Researcher: This site mixes greasy methionine and phenylalanine side chains with charged groups and exposed loop backbone, so a binder has to cover nonpolar surface without stranding polar atoms. The target is a protein annotated as "RNA signal recognition particle 4.5S RNA", and the binder is an antibody Fv, numbered sequentially along each chain.

The target sequence is: MSYIDGFVIAVPTANKQKFIEHARHFDSLFIELGATRVIEAWGDDVPDGKVTDFSRAVQATAEETVAFSWVEWPDKATRHAGMKKMMEDPRMDPSTPGNPPMPFDGKRMIFGGFEPVVEVTA

The starting design is: VH: QVQLQQWGAGLLKPSETLSLTCAVYGGTINNLFWSWIRQPPGKGLEWIGEIDEYGSTNYNPSLKSRVTMSVDTSKNQFSLKVSSVTAADTAVYFCARYGLMLQVLDVWGKGTTVTVSS VL: QSVLTQPPSASGTPGQRVSISCSGSSSNIGSQYVWWYQQLPGTAPKLLIFQYEIRPSGVPDRFSGSKSGTSASLAISGLRSEDEADYYCAAWDSSALTIVFGTGTKVTVL

Predicted complex (target, then binder):
Amino acid sequence: MSYIDGFVIAVPTANKQKFIEHARHFDSLFIELGATRVIEAWGDDVPDGKVTDFSRAVQATAEETVAFSWVEWPDKATRHAGMKKMMEDPRMDPSTPGNPPMPFDGKRMIFGGFEPVVEVTA
Amino acid sequence: QVQLQQWGAGLLKPSETLSLTCAVYGGTINNLFWSWIRQPPGKGLEWIGEIDEYGSTNYNPSLKSRVTMSVDTSKNQFSLKVSSVTAADTAVYFCARYGLMLQVLDVWGKGTTVTVSS
Amino acid sequence: QSVLTQPPSASGTPGQRVSISCSGSSSNIGSQYVWWYQQLPGTAPKLLIFQYEIRPSGVPDRFSGSKSGTSASLAISGLRSEDEADYYCAAWDSSALTIVFGTGTKVTVL
Repeated sequence: MSYIDGFVIAVPTANKQKFIEHARHFDSLFIELGATRVIEAWGDDVPDGKVTDFSRAVQATAEETVAFSWVEWPDKATRHAGMKKMMEDPRMDPSTPGNPPMPFDGKRMIFGGFEPVVEVTA
Repeated sequence: QVQLQQWGAGLLKPSETLSLTCAVYGGTINNLFWSWIRQPPGKGLEWIGEIDEYGSTNYNPSLKSRVTMSVDTSKNQFSLKVSSVTAADTAVYFCARYGLMLQVLDVWGKGTTVTVSS
Repeated sequence: QSVLTQPPSASGTPGQRVSISCSGSSSNIGSQYVWWYQQLPGTAPKLLIFQYEIRPSGVPDRFSGSKSGTSASLAISGLRSEDEADYYCAAWDSSALTIVFGTGTKVTVL
């Protein structure tokens, strides 16, 4: 039974390349911690809604692009073990010298853990 | 492994300004929030506020009018000032690191005892 | 001023199980991660539990955390004399825009 950590991020559009570099650095480490897949998706065709939308969810400005990202885990137990390792691994610690700086306002990032309730494959 | 070392004057008179500094070793100040917490004698923990590497702050509303925090990224340090102190500000003051994704104060300084004479 | 409510004390004999409650609200425990600290006299708080139930390395598995609704709980099984300390829960409060701590529980080993 898989498990997902999801993210919505307002990223300055000018920082797209910095975002990709930051993601490559940290996302490979998630795989080492037991994740099965990490996706970082850059907003391409993201419309405004009448009531709400991706941009409003993260207070994205006209100069920002919304990224939609997630980490897939094989199960919740593996995700919990990964969180324990993340707490203790200096490579996952953003304060470690040499780690790339966060190219977006982390205070506006939203995220959470999700249990899949419907899964359909081709 | 990140360690926090803190210092500042420990004995103050009423109306003086409390000033404490916290230095970050074994890591950089960037990418995270940095907090000050205090604990009066025999009492619980009270969060004072936080600051990031850009100087953006969030303060406990009960203290906001008297609190100023600052950051010096070139020295890997952040600081607390509390103006117009009284005996009620007597406490052990801790600095601590807050992780955005883990949402926890995970690394703490050893504490600085501040006494305000009556 | 938001606080999380804990019993002021708890006690047990060695080997017993002790539980510490932490009562909050929808703006903190009900919607935010909860973490727990152990504080020995004269020291800084030490992280015992984060994200409700996850233990850092070096924390014995006799410490466990849980959450239900707007309340959280820390349990110490197999109580030992070295567990005599103050214990605090904590969470972010989205209404007050502050970190809030529990009122603290002194655990005594009899």

Modeller: All the structures and effects come from computational prediction, and none is confirmed by experiment. Each candidate is built on the best design so far, the reference, and compared with it. Binder residues are marked VH or VL.

Researcher: What does VH T28Q do? Thr28 in CDR-H1 rests against target Ser95, and their backbones share a hydrogen bond.

Modeller: Predicted affinity holds level, so the reference stays. Gln28 keeps the hydrogen bond but loses the packing, and VH Leu32 comes off target Pro94. A bond between backbones needs no particular side chain, which may explain the tolerance.

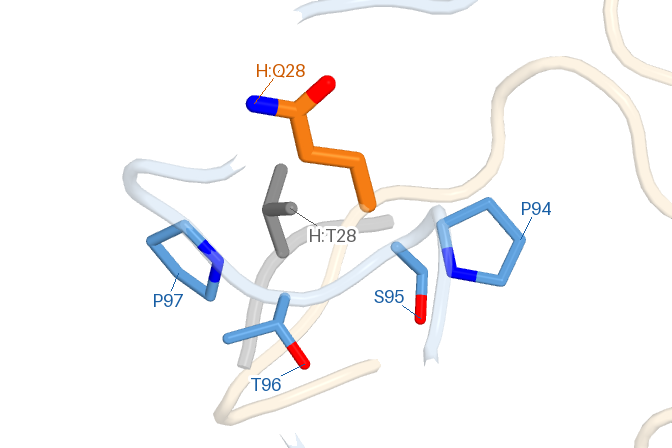
VH T28Q beside target Pro94, Ser95, Thr96 and Pro97, with the old side chain gray, the new one orange and target residues blue. Each close-up shows one of several predicted models, with close polar atoms joined by dashes; the text follows the consensus of the predictions, so the two can differ.

Researcher: And VH N31D + VL E53D? VH Asn31 hydrogen-bonds to the backbone of target Pro94 and Met102, while VL Glu53 in CDR-L2 lies against target His80.

Modeller: Predicted affinity is about the same, and neither is kept. VH Asp31 loses those bonds, but VL Asp53 hydrogen-bonds to His80, and target Lys107 gains contacts, including a salt bridge from VH Glu53. The gains and losses may cancel.

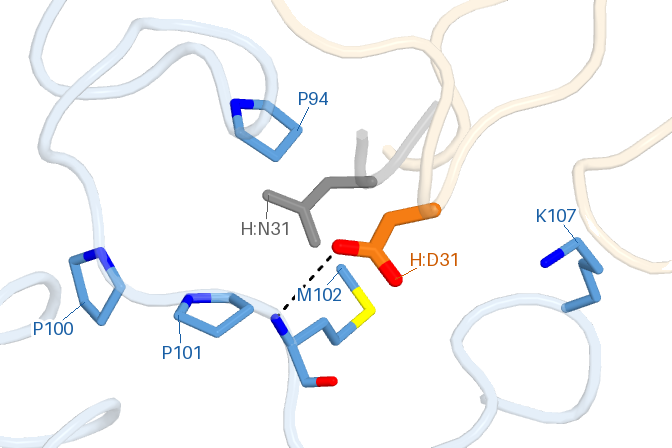
VH N31D with target Pro94, Met102 and Lys107.

Researcher: VH Phe33 in CDR-H1 leans on target Lys107. What happens with F33L?

Modeller: Predicted affinity rises, and this becomes the reference. Leu33 touches the same lysine, so the contacts don't explain the gain. Perhaps a smaller aliphatic group fits more easily beside the lysine's carbon chain.

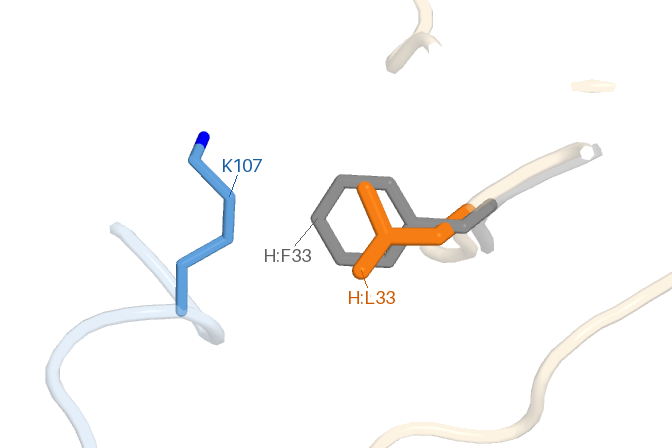
VH F33L next to target Lys107.

Researcher: What about VL F50Y? This framework phenylalanine sits against Met83 and Met87 on a target helix.

Modeller: Predicted affinity falls sharply, so Phe50 stays. The candidate cannot be placed reliably on the target, leaving its contacts unknown. Tyrosine adds only a hydroxyl, which suggests that this methionine surface has little tolerance for extra bulk or polarity there.

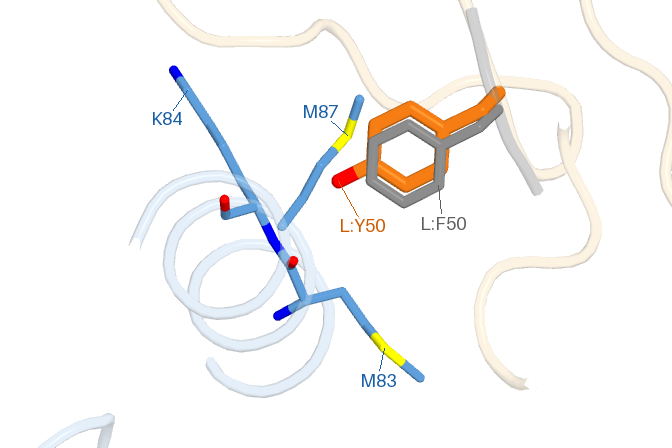
VL F50Y with target Met83, Lys84 and Met87.

Researcher: VH Asp106 in CDR-H3 only grazes target Met87 in the reference. How does D106L fare?

Modeller: It is set aside, because predicted affinity falls. Leu106 does settle against Met87, but VH Leu100 loses its packing with target Gly106, as does VL Ser57 with target Glu88. The added hydrophobic contact may come at the price of shifting the surrounding loops.

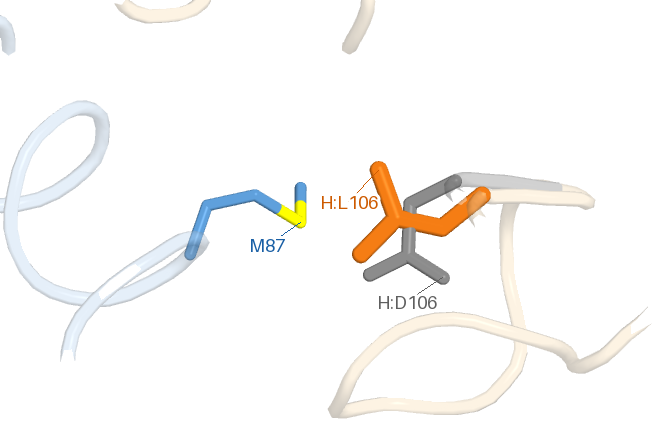
VH D106L beside target Met87.

Researcher: Take VH N30E + D52N. Asn30 in CDR-H1 brushes target Pro94 and Ser95, and Asp52 in CDR-H2 forms a salt bridge with target Lys107.

Modeller: Predicted affinity falls, and the reference stands. Glu30 remains just as peripheral, while neutral Asn52 has no stable partner on the target. Losing the charge pair is the likeliest cause, though the two mutations aren't separated.

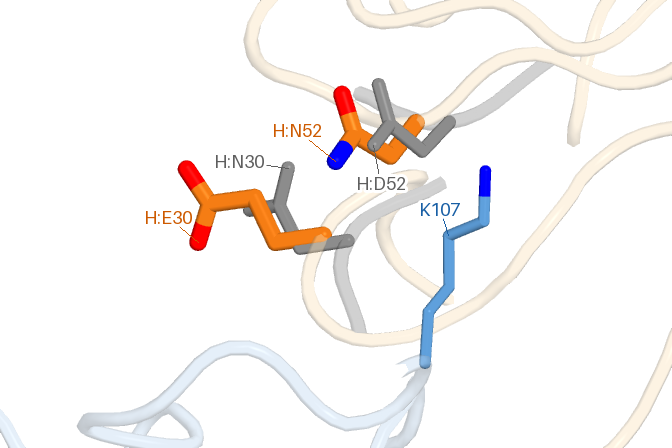
VH N30E + D52N with target Lys107.

Researcher: What of VH M101Y? In CDR-H3, Met101 contacts target Phe7, Phe30 and Met86.

Modeller: Here predicted affinity rises, and Tyr101 is carried forward. It keeps those partners and also reaches target Met83 and Phe111. The broad, rigid ring probably fills this hydrophobic space between strands and helices better than a slender methionine.

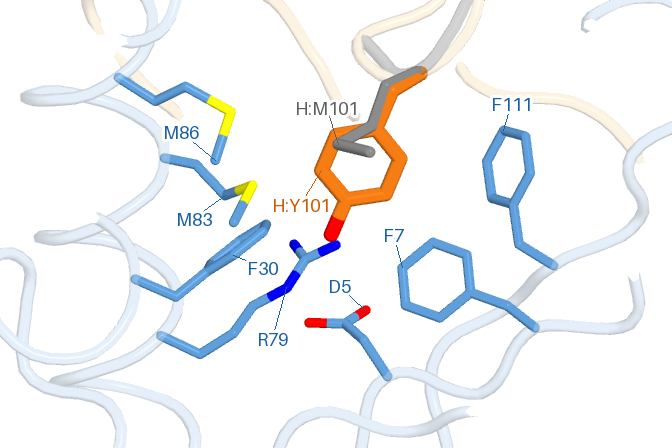
VH M101Y among target Phe7, Phe30, Met83, Met86 and Phe111.

Researcher: Its neighbour, VH Leu102, lies on target Met86 and Met87. What does L102W change?

Modeller: Predicted affinity hardly moves, so leucine remains. Trp102 adds target Met83 to those contacts, but VH Tyr101 loses Met86. The larger ring seems to redistribute the packing without improving it.

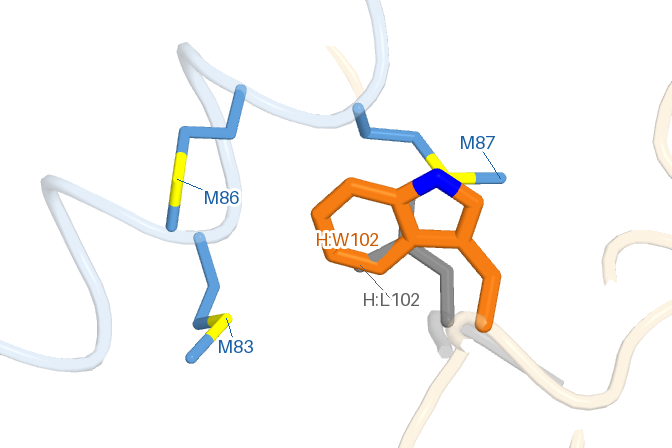
VH L102W with target Met83, Met86 and Met87.

Researcher: And VH G27R + L102N? Gly27 in CDR-H1 skims target Ser95 and Pro97, and Leu102 still covers those methionines.

Modeller: The pair makes predicted affinity fall and is dropped. Arg27 gains a salt bridge to target Asp93 and a hydrogen bond to target Thr96. However, VH Arg97 loses its bond to Ser95, Asn102 loses target Met86, and VL Phe50 loses target Met83. A polar amide may suit the methionines poorly, or the new arginine may disturb the loop contacts; either mutation could be responsible.

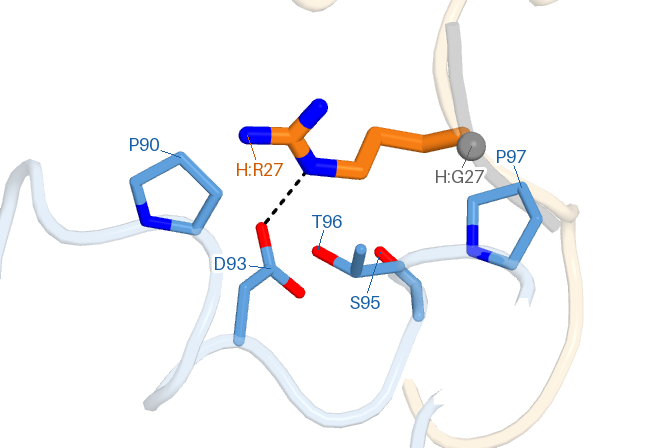
VH G27R near target Pro90, Asp93, Ser95, Thr96 and Pro97.

Researcher: VH Glu53 in CDR-H2 makes no lasting contact with the target in the reference. What comes of E53Q?

Modeller: A rise in predicted affinity makes it the new reference. Gln53 has no lasting contact either, so there is no direct explanation. Removing a negative charge beside VH Asp52 might ease repulsion within the loop.

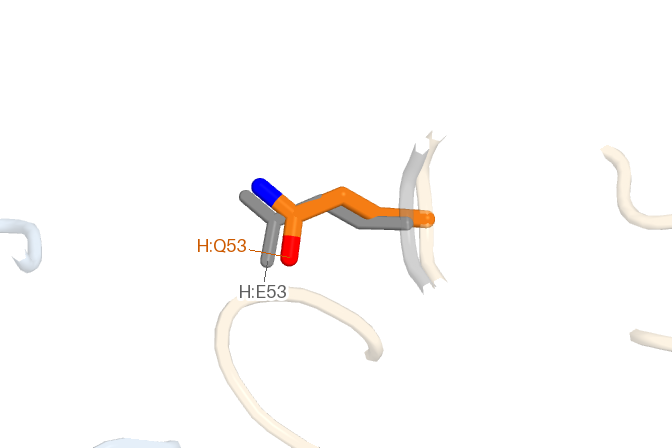
VH E53Q, with no target residue near enough to show.

Researcher: Consider VH R97F + VL R55K. Arg97 in CDR-H3 pairs with target Asp93 and hydrogen-bonds to target Ser95. Arg55 in CDR-L2 just reaches target Lys84.

Modeller: Predicted affinity falls steeply, and both are discarded. Phe97 holds no target contact, Lys55 stays marginal, and VH Leu102 leaves target Met86. Phenylalanine can replace neither the salt bridge nor the hydrogen bond, making it the main suspect, although it isn't tested alone.

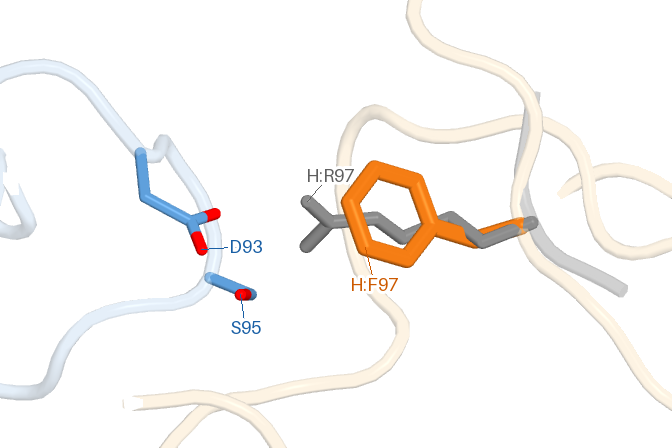
VH R97F with target Asp93 and Ser95.

Researcher: How about VH W34Y? Trp34 in CDR-H1 doesn't consistently touch the target.

Modeller: Predicted affinity is essentially unchanged, and the reference keeps tryptophan. Tyr34 doesn't engage the target either. Presumably both aromatic rings can support the loop.

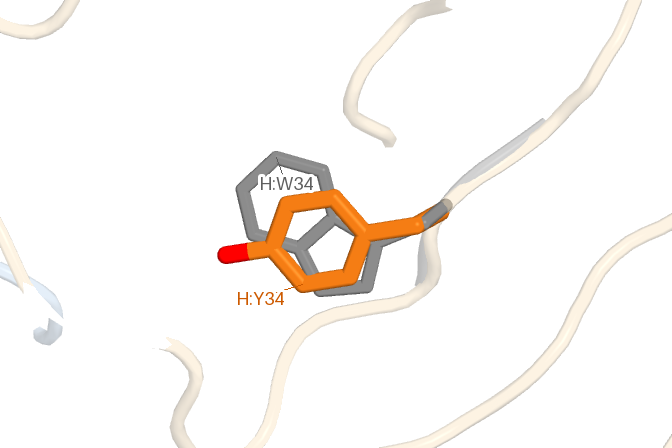
VH W34Y, with no target residue within drawing range.

Researcher: VH Ser56 in CDR-H2 has a glancing contact with target Lys107. What does S56E give?

Modeller: Much the same predicted affinity, so it isn't adopted. Glu56 does form a salt bridge with Lys107. That lysine already pairs with VH Asp52, however, and another carboxylate may only repay the cost of shedding its water.

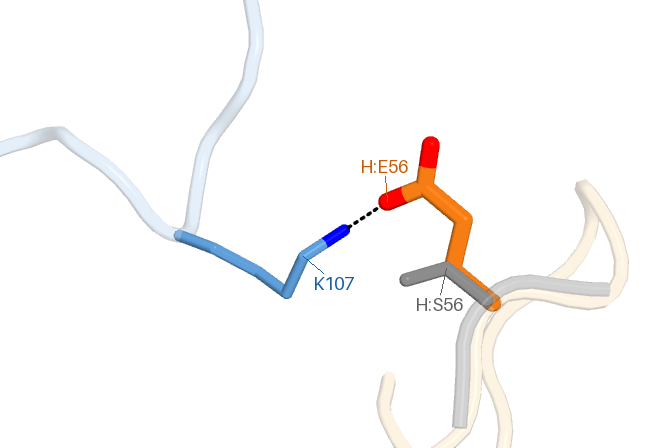
VH S56E beside target Lys107.

Researcher: What does VL F50Y do in the present reference, where Phe50 still meets target Met83 and Met87?

Modeller: Again predicted affinity falls a long way, and phenylalanine is retained. This time Tyr50 is modelled against Met87, with a hydrogen bond to the Met83 backbone. Meanwhile VL Gln51 loses its bond to target Arg79, and VH Leu102 loses target Met86. Accommodating the hydroxyl may displace its neighbours, which would fit the result in both backgrounds.

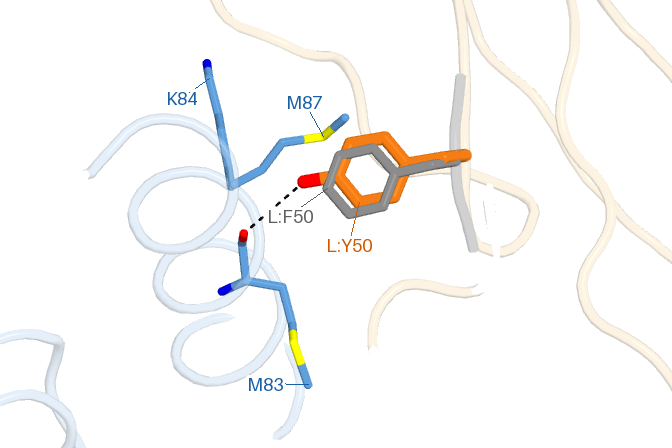
VL F50Y alongside target Met83, Lys84 and Met87.

Researcher: And VH Y101K + VL E53R? Tyr101 now nestles among target Phe7, Met83, Met86 and Phe111, and VL Glu53 rests on target His80.

Modeller: There is a large fall in predicted affinity, so the reference stays. Lys101 makes only faint contact with target Met92, Met109 and Phe111, and Arg53 puts a positive charge near target Lys76. Lost aromatic packing and charge repulsion could both contribute.

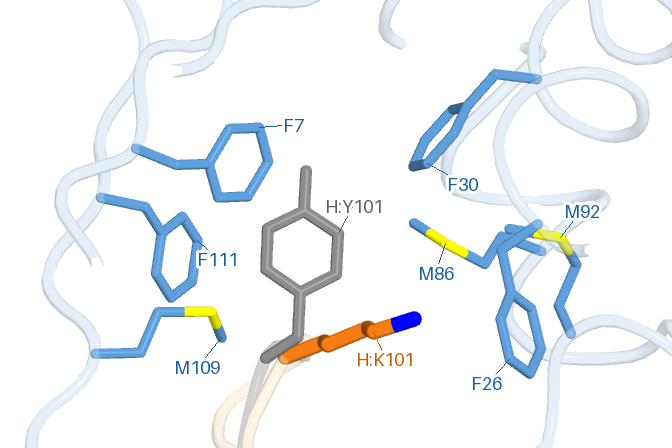
VH Y101K amid target Phe7, Phe30, Met86, Met92, Met109 and Phe111.

Researcher: What about VL Y52N + R55N in CDR-L2? Tyr52 has no stable target contact, and Arg55 lightly touches target Lys84.

Modeller: Predicted affinity rises, and both enter the reference. Asn52 gains no partner, Asn55 remains at the edge of Lys84, and VH Leu102 loses target Met86, so the contacts don't account for it. Less positive charge near Lys84 might help, but neither mutation can be credited alone.

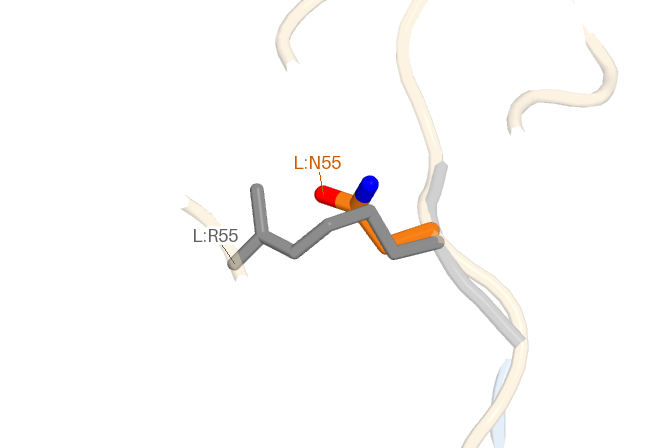
VL R55N, with no target residue close enough to appear.

Researcher: Which design ranks highest overall?

Modeller: The one carrying VH F33L + E53Q + M101Y and VL Y52N + R55N. Its predicted affinity is far above that of the start, and its interface is modelled with confidence.

Its sequence is: VH: QVQLQQWGAGLLKPSETLSLTCAVYGGTINNLLWSWIRQPPGKGLEWIGEIDQYGSTNYNPSLKSRVTMSVDTSKNQFSLKVSSVTAADTAVYFCARYGLYLQVLDVWGKGTTVTVSS VL: QSVLTQPPSASGTPGQRVSISCSGSSSNIGSQYVWWYQQLPGTAPKLLIFQNEINPSGVPDRFSGSKSGTSASLAISGLRSEDEADYYCAAWDSSALTIVFGTGTKVTVL

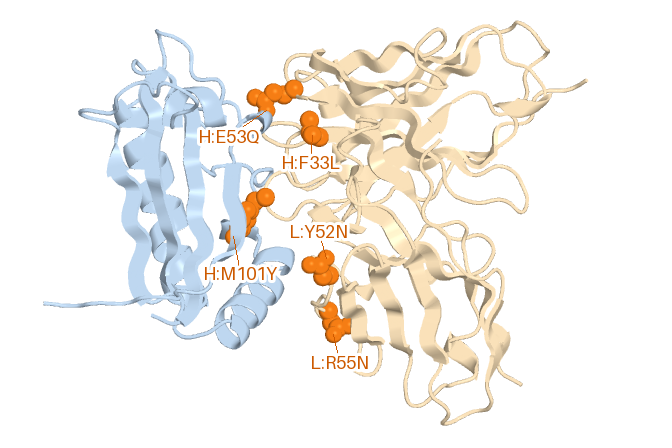
The whole final complex, with the target pale blue, the binder pale orange and side chains that differ from the start as orange spheres.

Researcher: So what does this target want from a binder?

Modeller: The predictions favor hydrophobic cover for target Phe7, Met83, Met86, Met87 and Phe111: tyrosine at VH 101, leucine or tryptophan at VH 102, and phenylalanine at VL 50. Around that patch they favor complementary charges, with VH Asp52 facing target Lys107 and VH Arg97 facing target Asp93, though the evidence for both comes from paired mutations. For less clear reasons, they also prefer leucine at VH 33, glutamine at VH 53, and asparagines together at VL 52 and 55.

They argue against tyrosine at VL 50 and leucine at VH 106 and, less directly, against lysine at VH 101, asparagine at VH 102 and a positive charge near target Lys76. An added salt bridge or hydrogen bond does not by itself raise predicted affinity here, so weigh each new contact against those it displaces.